# Fitting a nanobody to a DUF3467 protein

A surface of strands and loops poses a mixed chemical problem: a binder must cover nonpolar side chains while satisfying the backbone groups and charges between them. Here the surface belongs to a DUF3467 domain-containing protein from Micrococcales, and the binder is a nanobody. Every structure is a computer model, and every effect on binding is predicted by scoring those models rather than measured.

Target sequence: MNARPTNVSITMPPDQVTGVHADFVSAWHTQDVFVLDFAAVVGPGRPGEGPEGQPVTQVDAQVIARVKLPPSQVFEVMKALEQQLSAWEAETGRRPQPRG

Starting nanobody: QVQLQESGGGLVQAGDSLRLSCAASGRTRSIFAMGWFRQAPGKEREFVAASYVYTQYADSVKGRFTISRNNAKNTVYLQMNSLKPEDTAVYYCVAGKLRRTPSGSLEIPYDYWGQGTQVTVSS

Predicted structure:
């Protein structure tokens, strides 16, 4: 089994090309599966106060997509996201000027 | 780990306009919201405007102030039109990350504050 599995391909159904919008992800797990709840903020927030008295905006969100992963794939997802984030930061120049 | 720098304050006459700018630097990739608070002499800091998925304004500035954001530059702007003496204050740029509280609520705490820029509106 040193050969790669042959002919693994990915297809994109036409009705999935646009995707869905999410503002953040909430991750959790059961004994057998990891769950990524992609959520969107719904409606304007409300003023509030944090535990130290700081001003906050309280927001509500709705899950727009739930994705379930086997535990064996969690690290691969983390790695893929880190690589893409690093590339994006380099391309857009969002870092402060270098120094130490 | 996020620094905010305001600019654009000054002295103007009632009815004039001013545009404030605020640039964020540092670990800016996790900033979810940017916005403005102000503090008039002898008063508590008050919310002015915020930009995240939604744009929100204090009732006292709706229709006169417009917040906008250039995410490529990590910069937020506050266009202040039809200024009144009551708008006189130090204006603070703020930024926050999205956070889940221990009780499970979602919020954007404004943990990052600039040093402020003075806006004075004379009658």
């Amino acid at each position: 089994m040193n050969a790669r599995p042959t002919n693994v391909s990915i297809t994109m159904p036409p009705d999935q090309v646009t995707g869905v919008h999410a503002d953040f992800v909430s991750a959790w797990h059961t004994q057998d599966v990891f769950v990524l709840d992609f959520a969107a903020v719904v409606g304007p927030g409300r003023p509030g106060e944090g535990p130290e008295g700081q001003p906050v905006t309280q927001v509500d969100a709705q899950v727009i997509a739930r994705v379930k992963l086997p535990p064996s794939q969690v690290f691969e997802v983390m790695k893929a996201l880190e690589q893409q984030l690093s590339a994006w930061e380099a391309e857009t120049g969002r870092r402060p000027q270098p120094r130490g | 780990q996020v620094q905010l720098q305001e600019s654009g304050g000054g002295l103007v006459q009632a009815g004039d306009s001013l545009r404030l700018s605020c640039a964020a630097s540092g670990r800016t990739r996790s900033i979810f919201a940017m916005g403005w608070f102000r503090q008039a002499p002898g008063k508590e800091r008050e919310f002015v405007a915020a930009s995240y998925v939604y744009t929100q304004y204090a009732d006292s500035v709706k229709g006169r102030f417009t917040i906008s954001r250039n995410n490529a530059k990590n910069t937020v702007y506050l266009q202040m039109n039809s200024l009144k003496p009551e708008d006189t204050a130090v204006y603070y740029c703020v930024a926050g990350k999205l956070r889940r509280t221990p009780s499970g609520s979602l919020e954007i705490p404004y943990d990052y504050w600039g040093q402020g820029t003075q806006v004075t509106v004379s009658s």

Numbering is sequential along each chain, not by an antibody scheme. Target residues are labelled as such; all others belong to the nanobody, whose binding loops are CDR1, CDR2 and CDR3. Each design is made from and compared with the current lead, initially the starting nanobody.

## Design 1

What happens with methionine in place of Leu98 and valine in place of Tyr110, both in CDR3?

Result: Predicted affinity is far lower. In the lead, Leu98 rests against target Phe24, while Tyr110 lies along target Val56 and Thr57 and hydrogen-bonds to Thr57 and the target's Pro55 backbone. The variant cannot be docked reliably, and either substitution could be responsible.

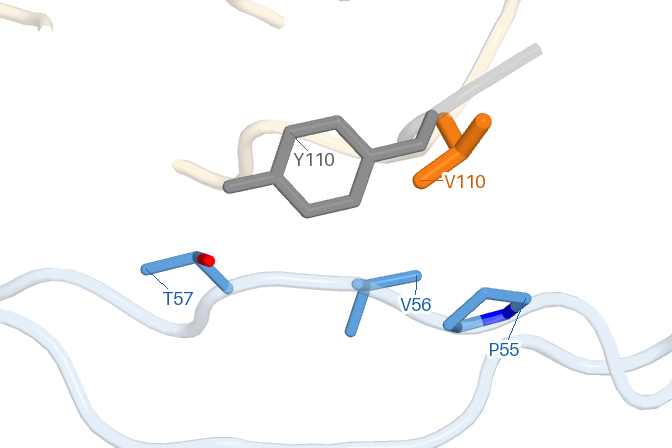
Valine (orange) in place of Tyr110 (gray), laid onto the earlier pose beside target Pro55, Val56 and Thr57 (blue). Throughout, dashed lines are the polar contacts of just the one model drawn; the discussion ignores those that don't recur across predictions.

## Design 2

How does phenylalanine in place of Leu98 fare alone?

Result: It ranks far lower, with no dependable binding arrangement. An aromatic ring might seem a natural partner for target Phe24, but this spot probably suits leucine's smaller, branched shape.

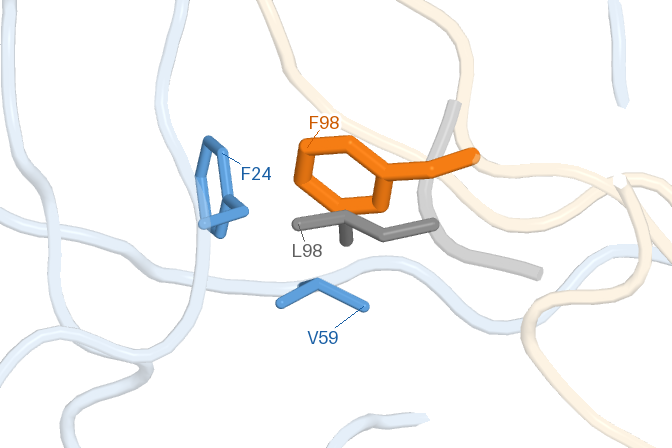
Phenylalanine in place of Leu98, with target Phe24 and Val59.

## Design 3

What follows from isoleucine in place of Gly26 in CDR1 and phenylalanine in place of Leu106 in CDR3?

Result: Predicted affinity increases, and this becomes the current lead. Leu106 touches target Phe24 and Val59; the ring instead meets target Phe24 and Ser26, keeping the backbone hydrogen bond to Val59. Phe32 shifts onto target Phe24, although Arg29 loses its salt bridge to target Glu89. Gly26 only grazes the target and Ile26 makes no lasting contact, so the ring is the likelier contributor, though it is not tested alone.

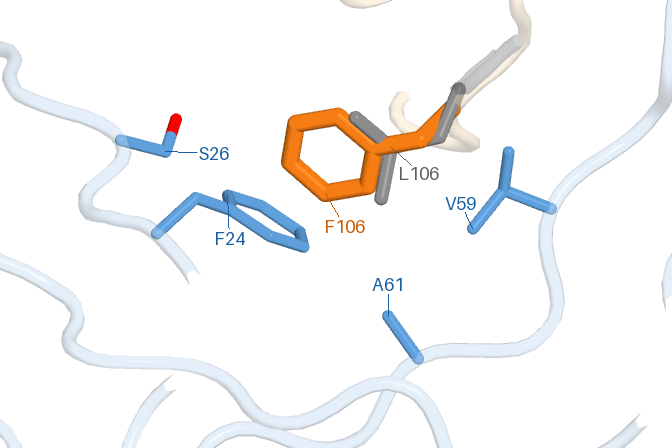
Phenylalanine in place of Leu106, with target Phe24, Ser26, Val59 and Ala61.

## Design 4

What is the effect of glycine in place of Val53 in CDR2 and valine in place of Glu107 in CDR3?

Result: The pair is expected to reduce affinity. Val53 sits against target Asp23 and Val41 and forms a backbone hydrogen bond with target Arg99; glycine keeps none of this. Val107 retains the contact with target Val56 and adds target Gln58, which suggests that the cost lies at position 53.

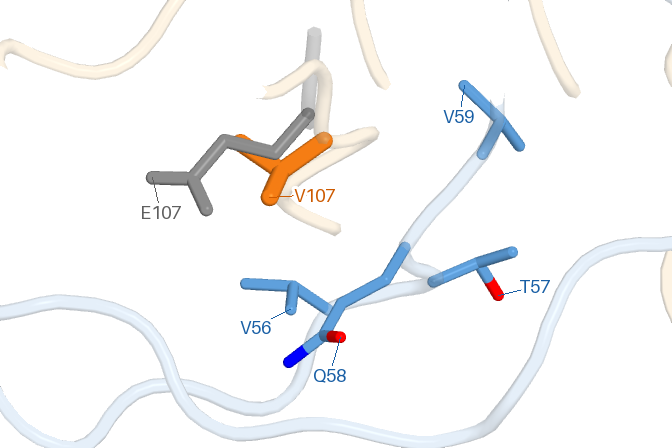
Valine in place of Glu107, with target Val56 through Val59.

## Design 5

How does the lead respond to asparagine in place of Tyr54 in CDR2 and leucine in place of Phe106?

Result: Predicted affinity decreases sharply. Tyr54 covers target Val41 through Pro44, whereas the small, polar asparagine offers just a hydrogen bond to the target's Gly43 backbone. Leu106 also gives up target Ser26. Lost packing at either position could contribute.

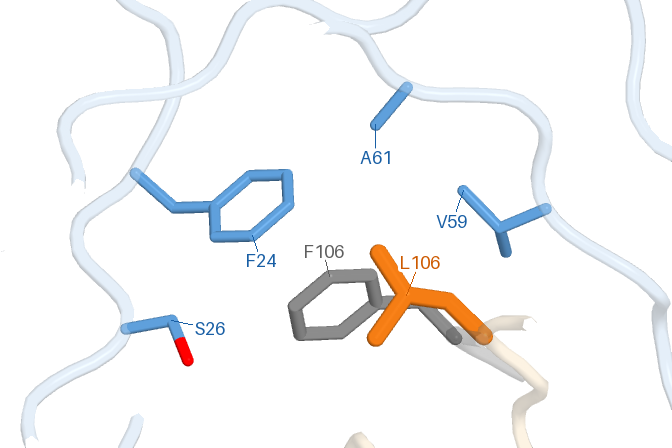
Leucine in place of Phe106, with target Phe24, Ser26, Val59 and Ala61.

## Design 6

What does glutamate in place of Gln56 in CDR2 do?

Result: It is superior by the score and becomes the current lead. Both residues hydrogen-bond to the target's Gly45 backbone, and Phe106 now reaches target Ala61. A negative charge may suit this loop, which includes target Arg46, but no salt bridge appears and the contacts do not settle the cause.

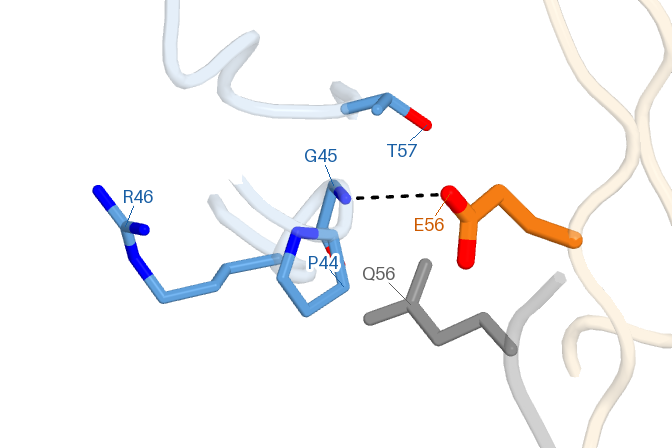
Glutamate in place of Gln56, with target Pro44, Gly45, Arg46 and Thr57.

## Design 7

What comes of glycine in place of Ile26 and valine in place of Pro109 in CDR3?

Result: Predicted affinity is higher, so both substitutions carry forward. Neither residue at position 26 holds a contact. Pro109 touches target Gln54, whereas valine finds a nonpolar partner in target Val56. Tyr110 gains packing on target Pro55, while Asp111 loses its hydrogen bond to target Gln54. A closer fit along this strand is plausible, though the two substitutions are not separated.

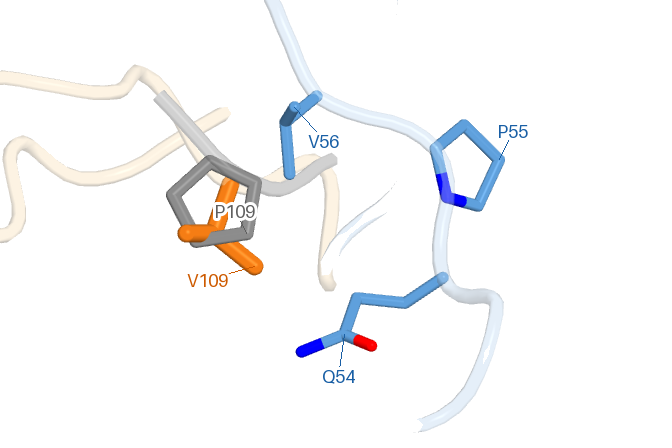
Valine in place of Pro109, with target Gln54, Pro55 and Val56.

## Design 8

What about methionine in place of Phe106 and leucine in place of Tyr110?

Result: This design is far inferior by the score and yields no trustworthy complex. In the current lead, Phe106 nestles among target Phe24, Ser26, Ala39, Val59, Ala61 and Val63, and Tyr110 spans target Pro55 through Thr57. Both replacements are hydrophobic, so ring shape or the tyrosine hydroxyl may matter too.

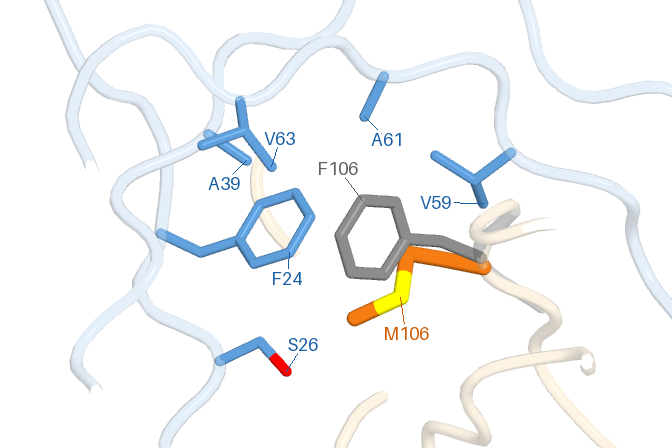
Methionine in place of Phe106, with target Phe24, Ala39, Val59 and Val63.

## Design 9

Where does leucine in place of Tyr52 in CDR2 rank?

Result: It ranks lower. Tyr52 only brushes the target, around Val41, Gly45, Val59 and the tail, and leucine reaches less still. Nearby Tyr54 loses its packing and hydrogen bond with target Asp23, though it gains a bond to the target's Gly45 backbone. Tyr52 may therefore help position its neighbor.

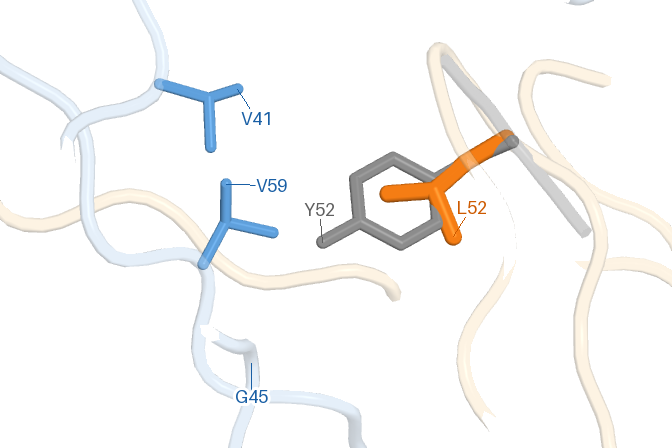
Leucine in place of Tyr52, with target Val41, Gly45 and Val59.

## Design 10

What happens with glutamine in place of Glu56 and leucine in place of Phe106?

Result: Predicted affinity is much lower, and the nanobody shifts on the target. Gln56 hydrogen-bonds to target Thr57 instead of Gly45. Leu106 keeps target Phe24 and Val59 but misses the rest of the ring's patch, and Val53 and Tyr54 lose contacts with target Asp23. Both reversions may contribute.

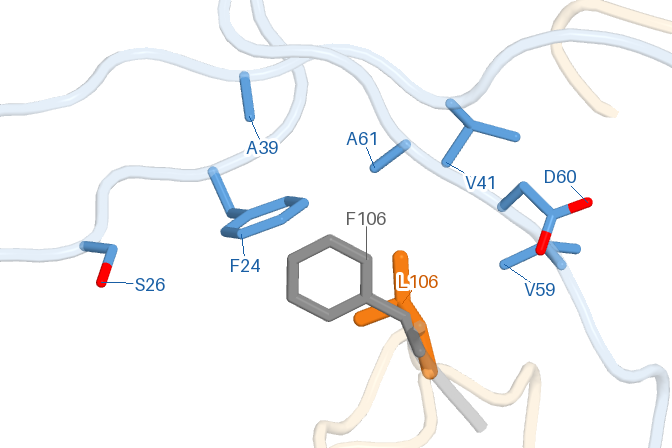
Leucine in place of Phe106, with target Phe24, Ser26, Val59 and Ala61.

## Design 11

How do leucine in place of Phe32 in CDR1 and isoleucine in place of Tyr54 fare?

Result: Predicted affinity is about the same, and the current lead stays. Leu32 drops the contact with target Phe24; Ile54 keeps target Val41 but loses target Asp23. New packing by Tyr52 on target Thr57 and Val59 may compensate. Neither replaced ring seems indispensable.

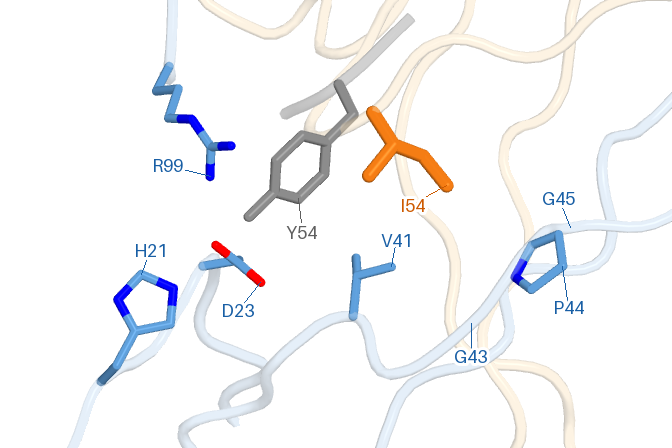
Isoleucine in place of Tyr54, with target Asp23, Val41 and Gly43.

## Design 12

What follows from serine in place of Thr55 in CDR2 and proline in place of Tyr110?

Result: Predicted affinity decreases greatly, and no convincing complex forms. In the lead, Thr55 touches target Gly100. Proline lacks both the tyrosine ring and a backbone NH, so it probably pairs poorly with the target strand at Pro55, though serine's share is unknown.

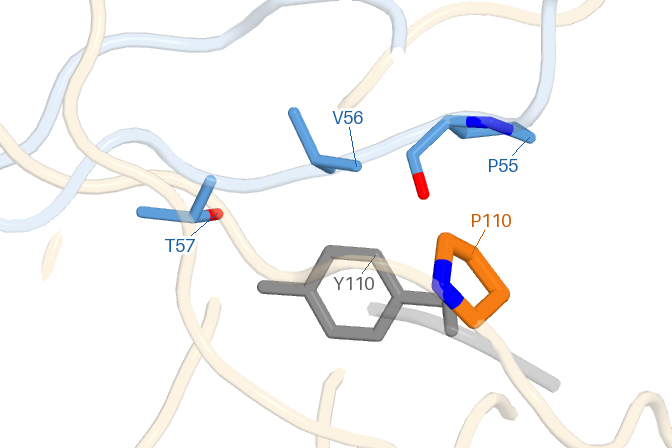
Proline in place of Tyr110, laid onto the earlier pose beside target Pro55, Val56 and Thr57.

## Design 13

What is the effect of valine in place of Phe32 and leucine in place of Phe106?

Result: The design ranks far lower, and its placement is uncertain. Both original rings contact target Phe24, and shrinking them together may leave it poorly covered. Design 11 tolerates losing Phe32, which points tentatively to position 106.

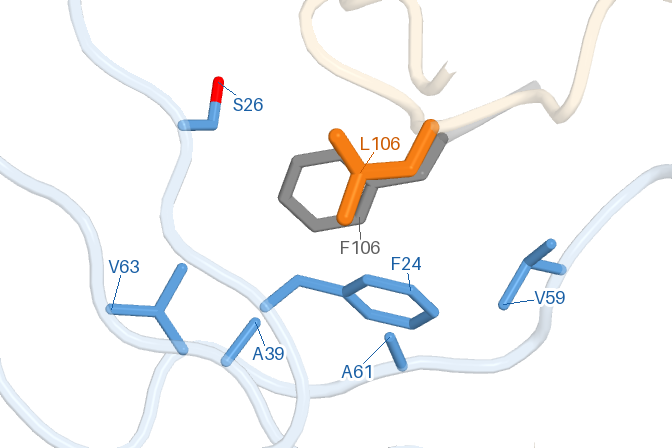
Leucine in place of Phe106, with target Phe24, Ala39, Val59 and Val63.

## Design 14

How does the lead respond to tryptophan in place of Phe32 and leucine in place of Tyr110?

Result: The pair is expected to reduce affinity greatly, and docking is unreliable. Tryptophan may crowd target Phe24, while leucine has no hydroxyl to offer target Thr57. Every replacement of Tyr110 so far accompanies a large drop, but always alongside another substitution.

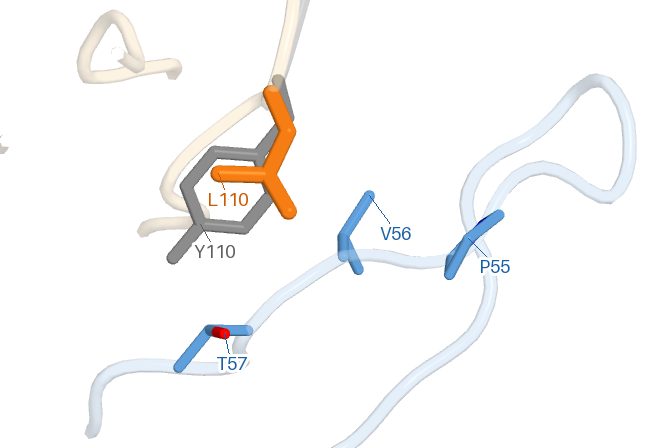
Leucine in place of Tyr110, with target Pro55, Val56 and Thr57.

## Design 15

What do glycine in place of Val53 and valine in place of Glu107 do in the current lead?

Result: Predicted affinity is far lower. Val53 here contacts target Asp23, Phe24 and Arg99; glycine merely skims the last. Val107 keeps target Val56, but Tyr54 leaves target Asp23 and Val109 leaves target Val56. A flexible glycine may loosen CDR2.

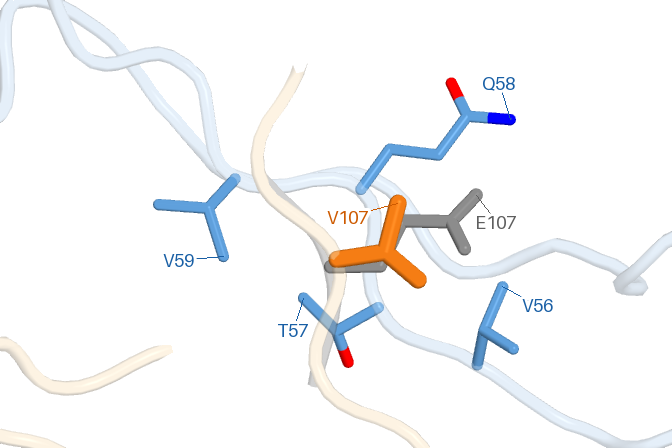
Valine in place of Glu107, with target Val56 through Val59.

## Design 16

What comes of lysine in place of Arg100 in CDR3 and leucine in place of Phe106?

Result: The variant is much inferior by the score. Arg100 forms a salt bridge with target Asp37, despite the nearby positive charge of target Arg66. Lysine keeps the charge but finds no stable partner, and Leu106 retains only target Val59. Either loss could matter.

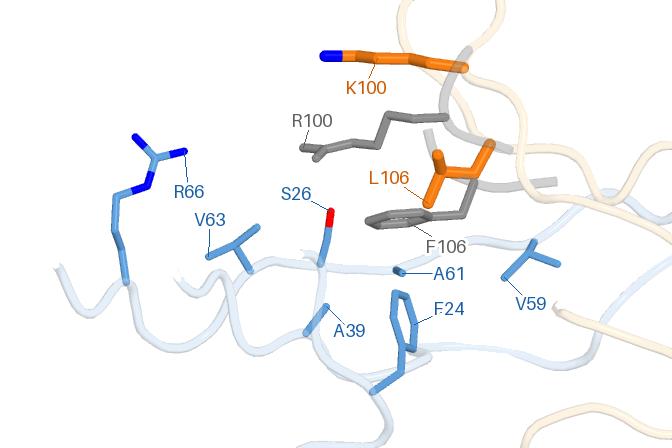
Leucine in place of Phe106 and lysine in place of Arg100, with target Phe24, Val59 and Arg66.

## Design 17

What about asparagine in place of Thr55 and glycine in place of Glu56?

Result: Predicted affinity decreases. Asn55 loses target Gly100, and Gly56 has no side chain to reach target Pro44 and Gly45. Tyr54 also slips off target Asp23, suggesting that these neighbors work together.

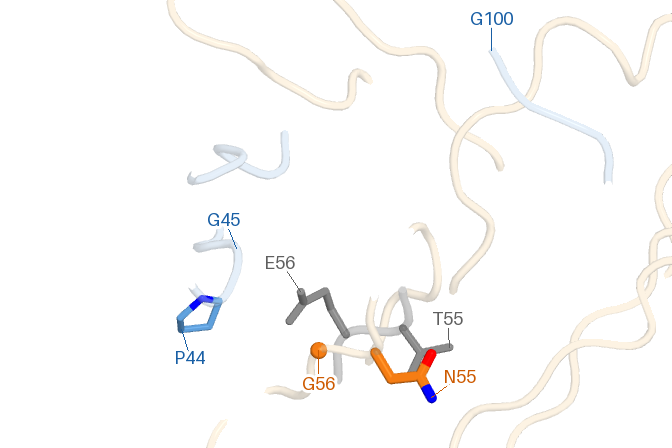
Glycine in place of Glu56 and asparagine in place of Thr55, with target Pro44, Gly45 and Gly100.

## Design 18

How do phenylalanine in place of Arg99 in CDR3 and tyrosine in place of Phe106 fare?

Result: The design ranks lower. The nanobody's Arg99 only grazes target Pro51, and Phe99 holds no contact. Tyr106 keeps target Phe24, Ser26 and the backbone bond to Val59, but loses the packing on target Ala39, Val59, Ala61 and Val63. Its hydroxyl may be ill suited to this largely nonpolar patch.

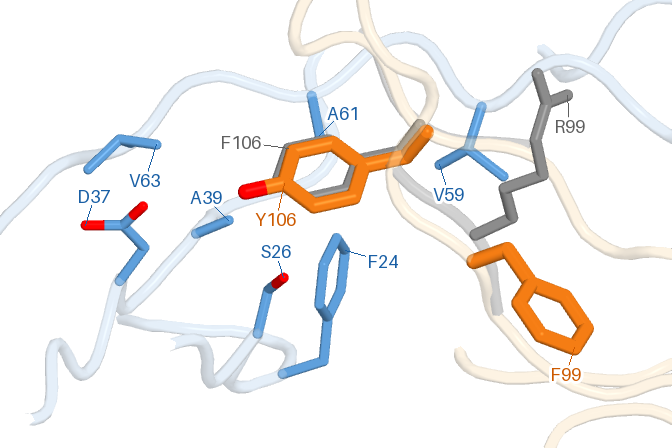
Tyrosine in place of Phe106 and phenylalanine in place of Arg99, with target Phe24, Ser26, Ala39 and Val63.

## Design 19

What does valine in place of Arg100 do?

Result: Predicted affinity is lower. Valine only brushes target Ser26 and cannot form the salt bridge to target Asp37. That bridge apparently outweighs any repulsion from target Arg66.

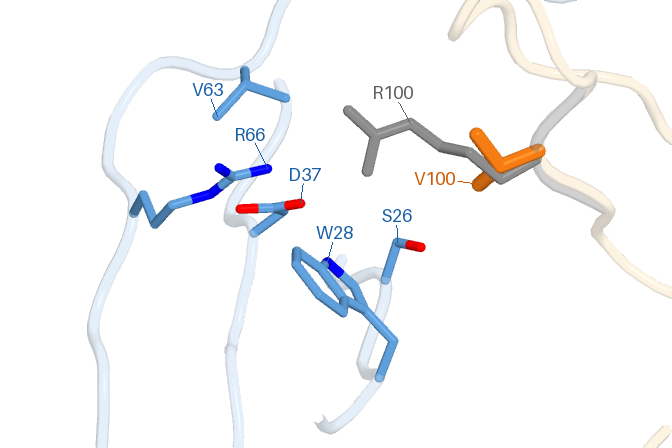
Valine in place of Arg100, with target Ser26, Asp37 and Arg66.

## What this target favors

Design 7 is the best overall, carrying Glu56, Phe106 and Val109. It ranks far higher than the start, with a moderately confident predicted interface.

Final nanobody: QVQLQESGGGLVQAGDSLRLSCAASGRTRSIFAMGWFRQAPGKEREFVAASYVYTEYADSVKGRFTISRNNAKNTVYLQMNSLKPEDTAVYYCVAGKLRRTPSGSFEIVYDYWGQGTQVTVSS

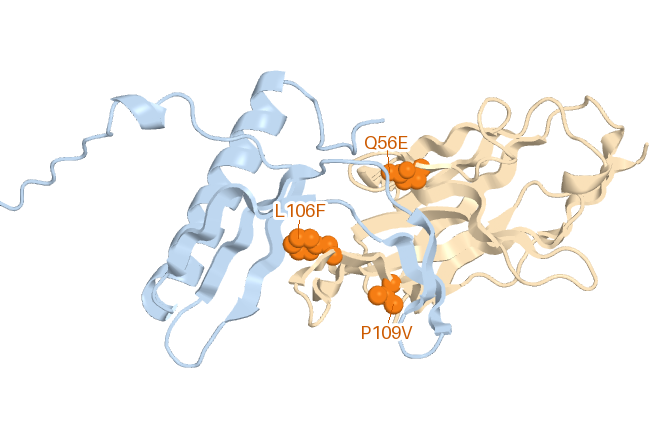
The final complex, with the target pale blue, the nanobody pale orange and side chains that differ from the start as orange spheres.

The predictions favor a CDR3 that pairs its backbone with the target strand from Pro55 to Val59, through Phe106, Ile108 and Tyr110. They favor phenylalanine at 106 for the patch around target Phe24, leucine at 98 beside it, valine at 109 against target Val56, tyrosine at 110 along target Thr57, and arginine at 100 to reach target Asp37. In CDR2, they favor Tyr52 as a likely support, valine at 53 against the target's Asp23 region, a bulky side chain at 54 on target Val41, and glutamate at 56 by target Gly45.

They disfavor phenylalanine at 98, leucine at 52 and valine at 100. On evidence from paired substitutions, they also argue against glycine at 53 or 56 and against giving up the ring at 106 or 110.